Interviewer: The target is a nuclear transport factor 2 family protein from Myxococcota.

Target sequence: MRSYLPSVLALALGLSVLSGCSKTFIPNTDVEDTSDNRRIVKFCEEYRHAVEEKNVGKILGLVSPRYFEDGGNTKDDDDIDYEGLKQFLTGNFAKTEGIRYEIRYRRVTVTPSSRVYIDYTFSASWRIPGVKAEEWKHAVADNRLELVPDGESYKIVAGL

Starting minibinder: MNIYQQIFKYFIENEATAEEMEEYLKERGISLEDYMFYIFFSGMYPPSPKSRESFRELQKKFNQ

Computed backbone of the complex, before any changes:
């Protein structure tokens, strides 16, 4: 073996240090720009848009049947809890004329079991009808969505 | 923990009925509408079948 191996290792270590300082983020997020993270953020954007559209069917289509198991249910209760979520969405959307739902994605974590945690800050604004001119109401908070893989995409298992 | 999260935790820990939740919110000047939207956006889903039943009854009152 050649005596140049220590010099190559030292150079490689130097390059690794420089490379470690140049991480990039998905635009308008605090999430590292990787292909997996872009797919996850894209899925979350589908959810965000469905909320702004007040599209109950689309939101429910993004939810895993296992969402209701994480709430401590057996399979026998899943139909009742699914209908409960549908009533929750339908009722809230019927009480508003519009929703603006902005998300700042803070962190994506993928567990060894492939469960995905998305930590985010939302800024929600909604209009309700009134006797006078409509007024926007506001809420800002941190939340976490939890996803599981579903084919080429994901389903929501917590955080709605 | 903000006020809505504190109230949610209180309702779960005390196994509040829908009527008790509605009265509690009214006493604190919090509209049922604001509360229902906040728990929706905050992903605060009740952890037990009993609490889910109570929140479904609260939702029915809100839908009326």
């Amino acid at each position: 073996m050649r005596s140049y191996l220590p010099s190559v290792l030292a150079l490689a270590l130097g390059l690794s240090v420089l490379s470690g300082c140049s991480k990039t983020f998905i635009p308008n997020t605090d999430v590292e720009d990787t292909s997996d993270n872009r797919r996850i953020v894209k899925f979350c954007e589908e959810y965000r848009h469905a909320v702004e559209e007040k599209n109950v069917g689309k939101i429910l289509g993004l939810v895993s049947p296992r969402y209701f198991e994480d709430g401590g249910n057996t399979k026998d209760d899943d139909d009742i809890d699914y209908e409960g979520l549908k009533q929750f969405l339908t009722g809230n959307f019927a009480k508003t004329e519009g929703i603006r739902y902005e998300i700042r994605y803070r962190r994506v974590t993928v567990t060894p079991s492939s469960r995905v945690y998305i930590d985010y800050t939302f800024s929600a604004s909604w209009r309700i009808p009134g006797v006078k001119a409509e007024e926007w109401k506001h809420a800002v908070a941190d939340n976490r969505l939890e996803l599981v893989p579903d084919g080429e995409s994901y389903k929501i298992v917590a955080g709605l | 923990m903000n006020i809505y999260q504190q109230i949610f935790k209180y309702f779960i820990e005390n196994e509040a009925t829908a009527e008790e939740m509605e009265e509690y919110l009214k006493e604190r000047g919090i509209s049922l509408e604001d509360y229902m939207f906040y728990i929706f956006f905050s992903g605060m889903y009740p952890p037990s079948p009993k609490s889910r039943e109570s929140f479904r009854e609260l939702q029915k009152k809100f839908n009326q």

Designer: All structures and binding effects here are computed predictions, not measurements.

Interviewer: The first candidate changes Q to P at position 59, in binder helix 4, where the glutamine rests against target F88. Is predicted binding tightened or loosened?

Designer: Loosened, by the look of it. No reliable placement on the target emerges. Proline lacks the backbone NH that helices depend on, so it probably disturbs helix 4. The starting sequence remains the working design.

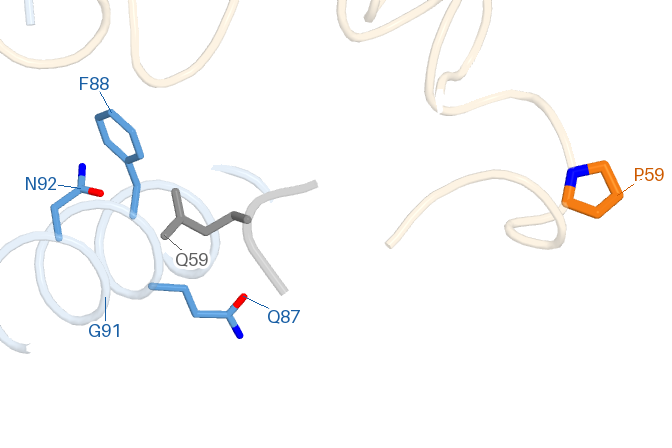
Q to P at position 59, overlaid on the earlier pose near target F88 and N92, with the old side chain gray, the new one orange and target residues blue. Each close-up shows one of several predicted models, with close polar atoms joined by dashes; the discussion ignores those that don't recur across predictions.

Interviewer: Take F to L at position 62. This helix 4 phenylalanine lies against target N92 and K95, with a backbone hydrogen bond to K95. Does predicted affinity improve?

Designer: No, it drops, and the binder's position becomes uncertain. Leucine may give up the ring's broad contact without offering these polar neighbors anything in return. We keep the working design.

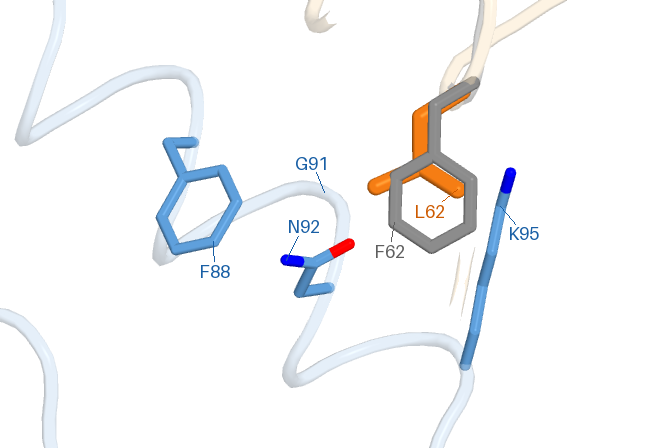
F to L at position 62, with target F88, G91, N92 and K95.

Interviewer: If F to S went in at position 62, beside the same target residues, would the modelled complex be more or less stable?

Designer: Much more stable. Serine hydrogen-bonds to target N92, with a backbone bond there too. Binder E33 gains contact with N92 and binder D34 bonds to target W126, while target F88 trades binder I39 for F37. A small polar group seems to suit this spot better than either hydrophobic side chain. This becomes the working design.

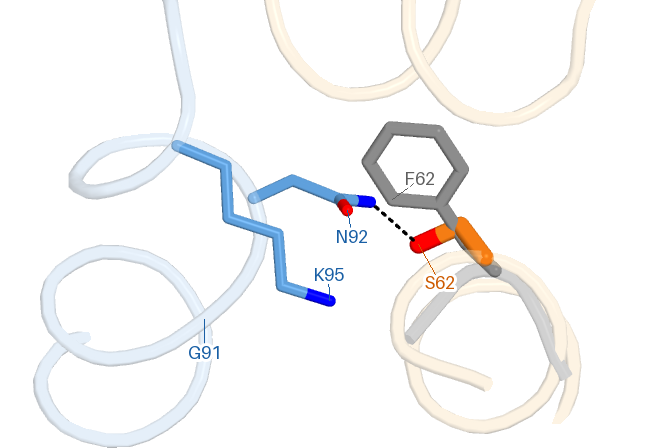
F to S at position 62, with target G91, N92 and K95.

Interviewer: What about F to M at position 37, in helix 3? The ring touches target F88, N92, F93, T96, I99, W126 and I128. Does predicted binding tighten or loosen?

Designer: It appears to tighten. Methionine keeps target F88, F93, T96 and W126. Binder S62 and N63 lose hydrogen bonds to target N92, but binder E33 gains a backbone bond to it, and N63 bonds to the backbone of target Q87. A flexible hydrophobic chain may fit more comfortably than a rigid ring, even while touching less. We carry M37 forward.

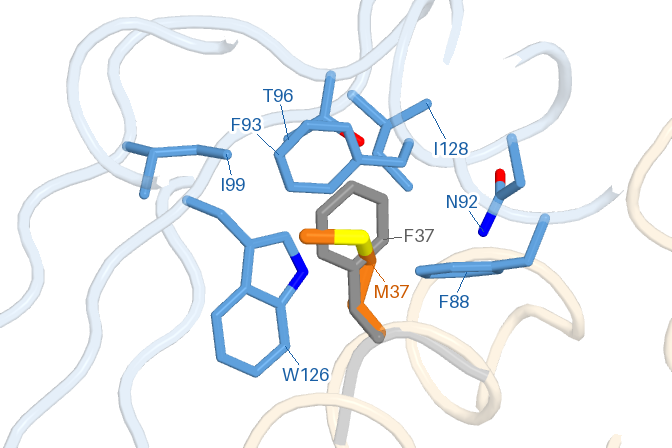
F to M at position 37, with target F88, F93, T96 and W126 among its neighbors.

Interviewer: One candidate combines Y to F at position 4, I to V at position 30 and Y to F at position 38. Binder Y4, in helix 1, and I30, in a loop, have no lasting target contact. Y38, in helix 3, touches target A139. Is affinity expected to improve?

Designer: Yes, predicted affinity improves. F4 reaches target W126 and A139, F38 spreads across target F122, A139 and A141, and V30 stays off the interface. Dropping the hydroxyls plausibly helps the rings settle onto these hydrophobic strand residues, though no single substitution can take the credit. All three enter the working design.

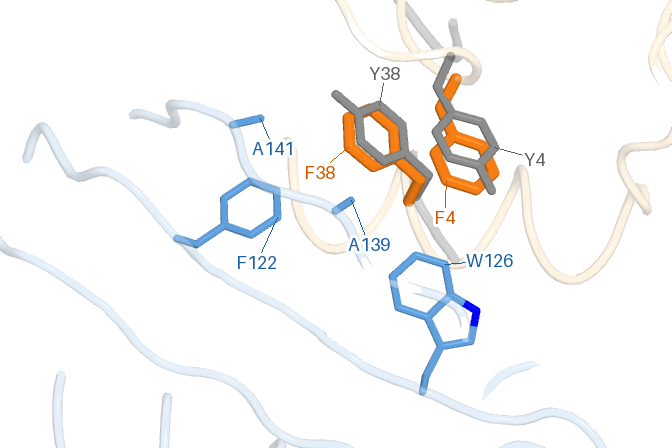
Y to F at positions 4 and 38, with target F122, W126, A139 and A141.

Interviewer: With M to K at position 37, where methionine meets target F88, F93, T96 and W126, would the computed complex be more or less stable?

Designer: Far less stable, with no trustworthy binding arrangement. Both phenylalanine and methionine are accommodated here, so the likely cost is burying a charge among largely hydrophobic residues. M37 stays.

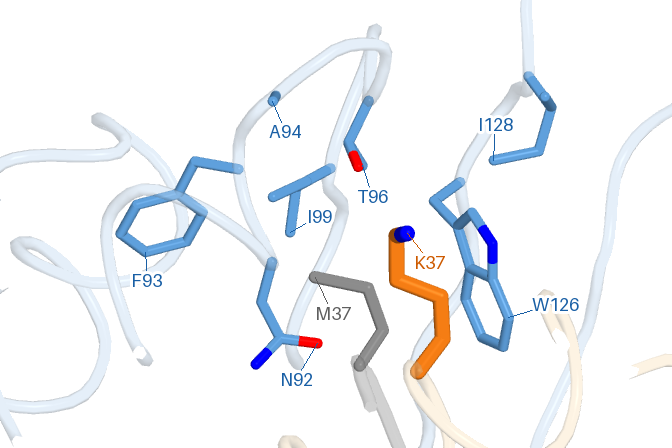
M to K at position 37, with target F93, T96, I99 and W126.

Interviewer: Consider D to Y at position 34, in helix 3. The aspartate hydrogen-bonds to target W126 and touches K137. Is modelled binding tighter or looser?

Designer: Much looser. Tyrosine touches both residues and bonds to the backbone of target H138, but the hydrogen bond to W126 goes. Despite gains elsewhere, binder F4 loses target W126 and A139, and binder F41 loses target I99. The bulky ring may crowd its neighbors, and it removes a negative charge beside target K137. We keep D34.

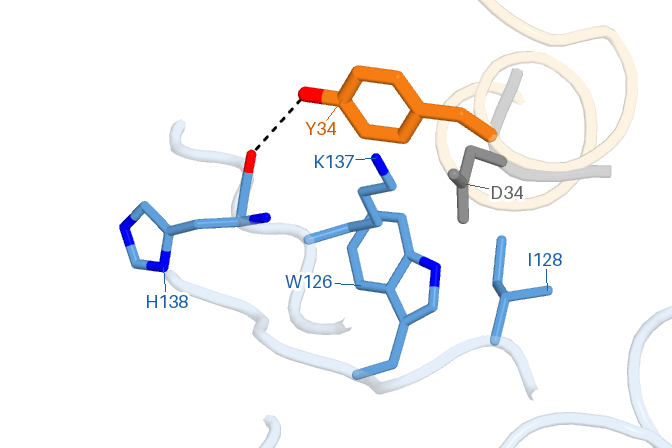
D to Y at position 34, with target W126, I128, K137 and H138.

Interviewer: Does K to R at position 60 improve predicted affinity? That helix 4 lysine only grazes target Q87.

Designer: No, it holds about steady. Arginine brushes Q87 just as lightly, so the swap probably changes little that the target encounters. The working design is unchanged.

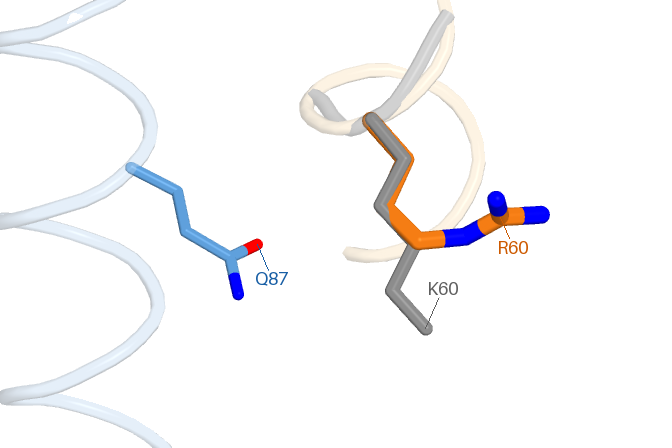
K to R at position 60, with target Q87.

Interviewer: And would K to S at position 60, by that same glutamine, make the modelled complex more or less stable?

Designer: About equally stable. Serine makes no persistent target contact, which suggests that neither length nor charge matters much here. K60 stays.

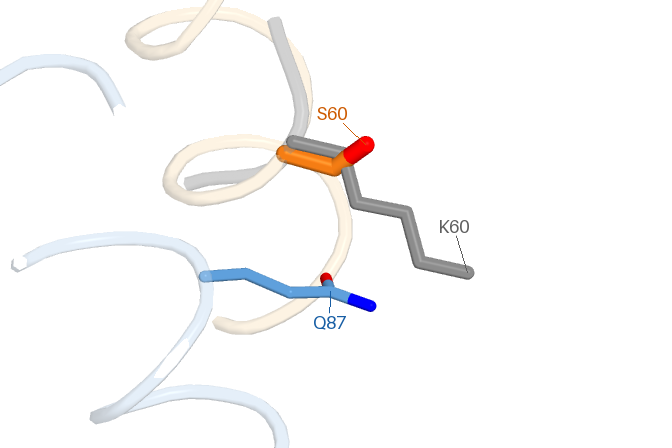
K to S at position 60, with target Q87.

Interviewer: Now F to L at position 41, in helix 3. The ring nestles among target I99, Y101, F122, A124 and W126, with a backbone hydrogen bond to N143. Is predicted binding tightened or loosened?

Designer: Seemingly neither. Leucine keeps target Y101, F122 and W126, and its backbone bonds to Y101. Binder M37 picks up target I99 and binder F38 picks up W126, though contacts with target F88 thin out. Neighbors may be compensating for the smaller side chain. We retain F41.

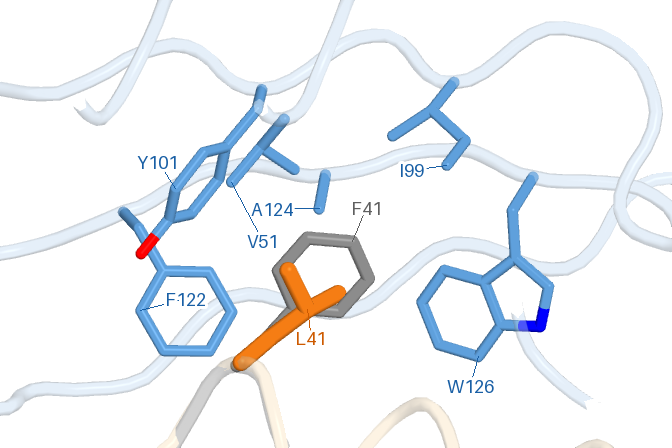
F to L at position 41, with target I99, Y101, F122, A124 and W126.

Interviewer: Does F to L at position 38, where the ring covers target F122, A139 and A141, raise the expected affinity?

Designer: No, predicted affinity falls sharply. Leucine only skims target W126 and A139, and binder F4 loses its hold on both. The ring at 38 probably supplies a flat face for the strands and also supports F4. We keep F38.

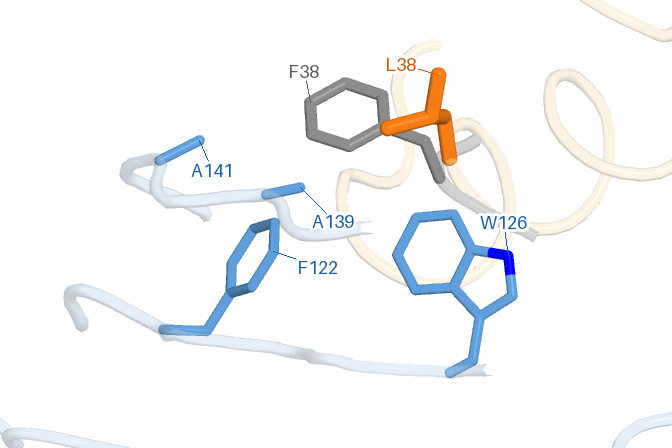
F to L at position 38, with target F122, W126, A139 and A141.

Interviewer: Suppose we combine F to W at position 41, G to I at position 43 and R to G at position 56. Binder F41 occupies the pocket around target Y101 and F122. G43, in a loop, lightly brushes target E69, N143, G159 and L160. R56, in helix 4, touches target I80 and forms a salt bridge with D81. Is the computed complex more or less stable?

Designer: Much less stable, and no dependable pose is found. Tryptophan could overfill the pocket, isoleucine could strain the loop, and glycine cannot form the salt bridge. Their effects can't be separated, and none is kept.

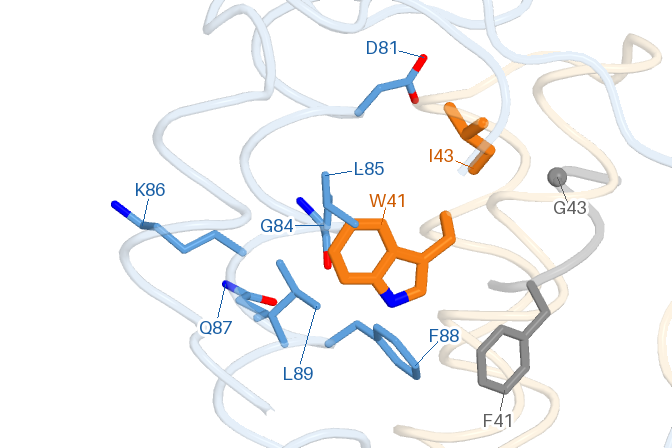
F to W at position 41 and G to I at position 43, overlaid on the earlier pose, with target D81, L85, F88 and L89.

Interviewer: Another candidate has F to I at position 38, F to M at position 40 and S to K at position 42, all in helix 3. F38 covers target F122, A139 and A141; F40 meets target V51, L85, F88, L89, F93 and L160; and S42 touches target F122. Does predicted binding tighten or loosen?

Designer: It loosens greatly, and the binder shifts. I38 touches only target W126. M40 gains target N92 but loses V51, L85 and L160. K42 reaches target F122 and A141 and hydrogen-bonds to D142 and N143. Those bonds apparently cannot offset the lost aromatic packing, although no one substitution is isolated. The working design stands.

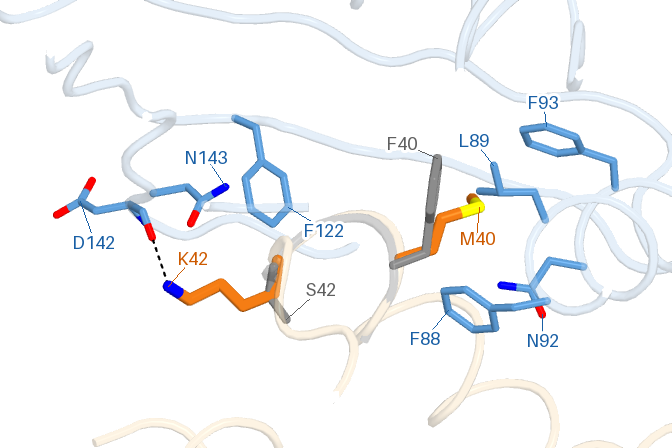
F to M at position 40 and S to K at position 42, with target F88, L89, F93, F122, D142 and N143.

Interviewer: Does E to Q at position 33 improve modelled affinity? This helix 3 glutamate leans on target N92 and makes a backbone hydrogen bond to it.

Designer: No, it stays roughly level. Glutamine preserves both interactions, though binder S62 loses a backbone bond to target K95. The charge seems dispensable, as expected for a bond made through the backbone. E33 stays.

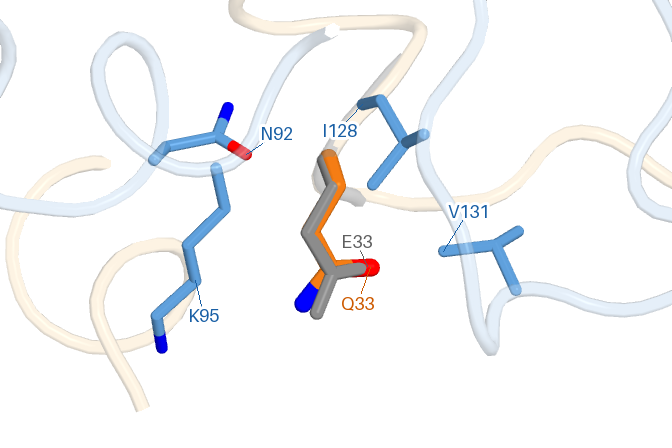
E to Q at position 33, with target N92, K95, I128 and V131.

Interviewer: If F to E at position 38 replaced the ring on target F122, A139 and A141, would the predicted complex be more or less stable?

Designer: Far less stable. Glutamate touches only target W126. Binder F4 loses target W126 and A139, and binder D34 loses its bond to W126. A charge probably suits this hydrophobic patch poorly, but leucine also fares badly, so the missing ring may matter as much. F38 remains.

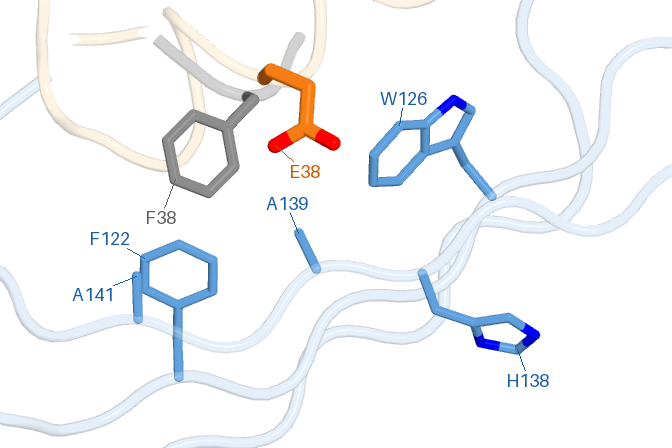
F to E at position 38, with target F122, W126, A139 and A141.

Interviewer: Take F to I at position 38, F to M at position 40 and R to H at position 56. The rings contact the patches around target F122 and F88, respectively, and the arginine pairs with target D81. Is computed binding tightened or loosened?

Designer: Loosened, it appears, and the binder moves. I38 touches target W126 and A139, while M40 again misses target V51, L85 and L160. H56 trades the salt bridge for contact with target G84 and Q87, bonding to G84's backbone. Binder N2 and Q5 gain hydrogen bonds, but F4 loses its contacts. Losing both rings is a plausible cause, though the salt bridge may contribute. None is adopted.

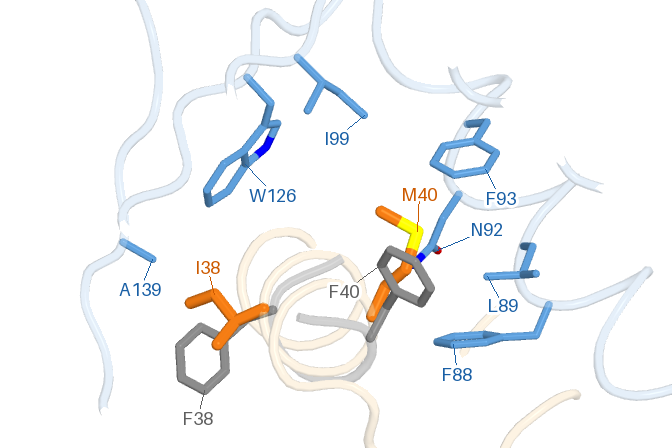
F to I at position 38 and F to M at position 40, with target F88, L89, F93, W126 and A139.

Interviewer: Which design comes out best overall?

Designer: The one carrying F4, V30, M37, F38 and S62. It is predicted to bind far better than the start, with a confidently modelled interface.

Final sequence: MNIFQQIFKYFIENEATAEEMEEYLKERGVSLEDYMMFIFFSGMYPPSPKSRESFRELQKKSNQ

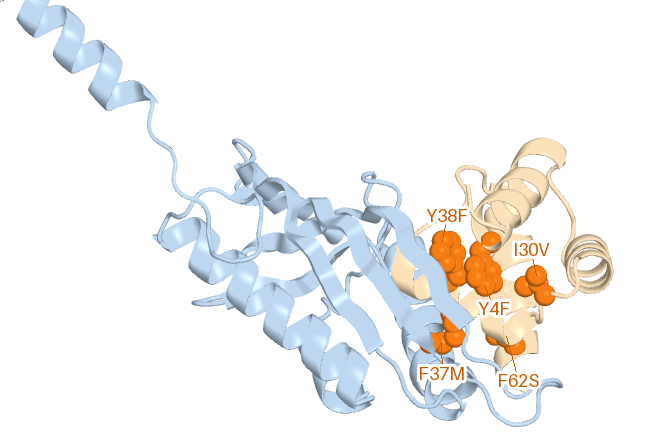
The whole final complex, with the target pale blue, the binder pale orange and side chains that differ from the start as orange spheres.

Interviewer: What does this target want from a binder?

Designer: The predictions favor a hydrophobic face on helix 3. That means flexible methionine at 37 against target F93 and W126, phenylalanine at 38 over target F122, A139 and A141 with binder F4 alongside, and phenylalanine or leucine at 41. Phenylalanine at 40 and arginine at 56, paired with target D81, look worth keeping, though they are only changed in combinations.

Around that face, the predictions favor aspartate at 34 by target W126 and K137, and a small polar residue at 62 by target N92. Position 33 accepts glutamine, and 60 tolerates arginine or serine. They argue against charge at 37 or 38, losing the ring at 38, tyrosine at 34, large hydrophobic side chains at 62 and proline at 59.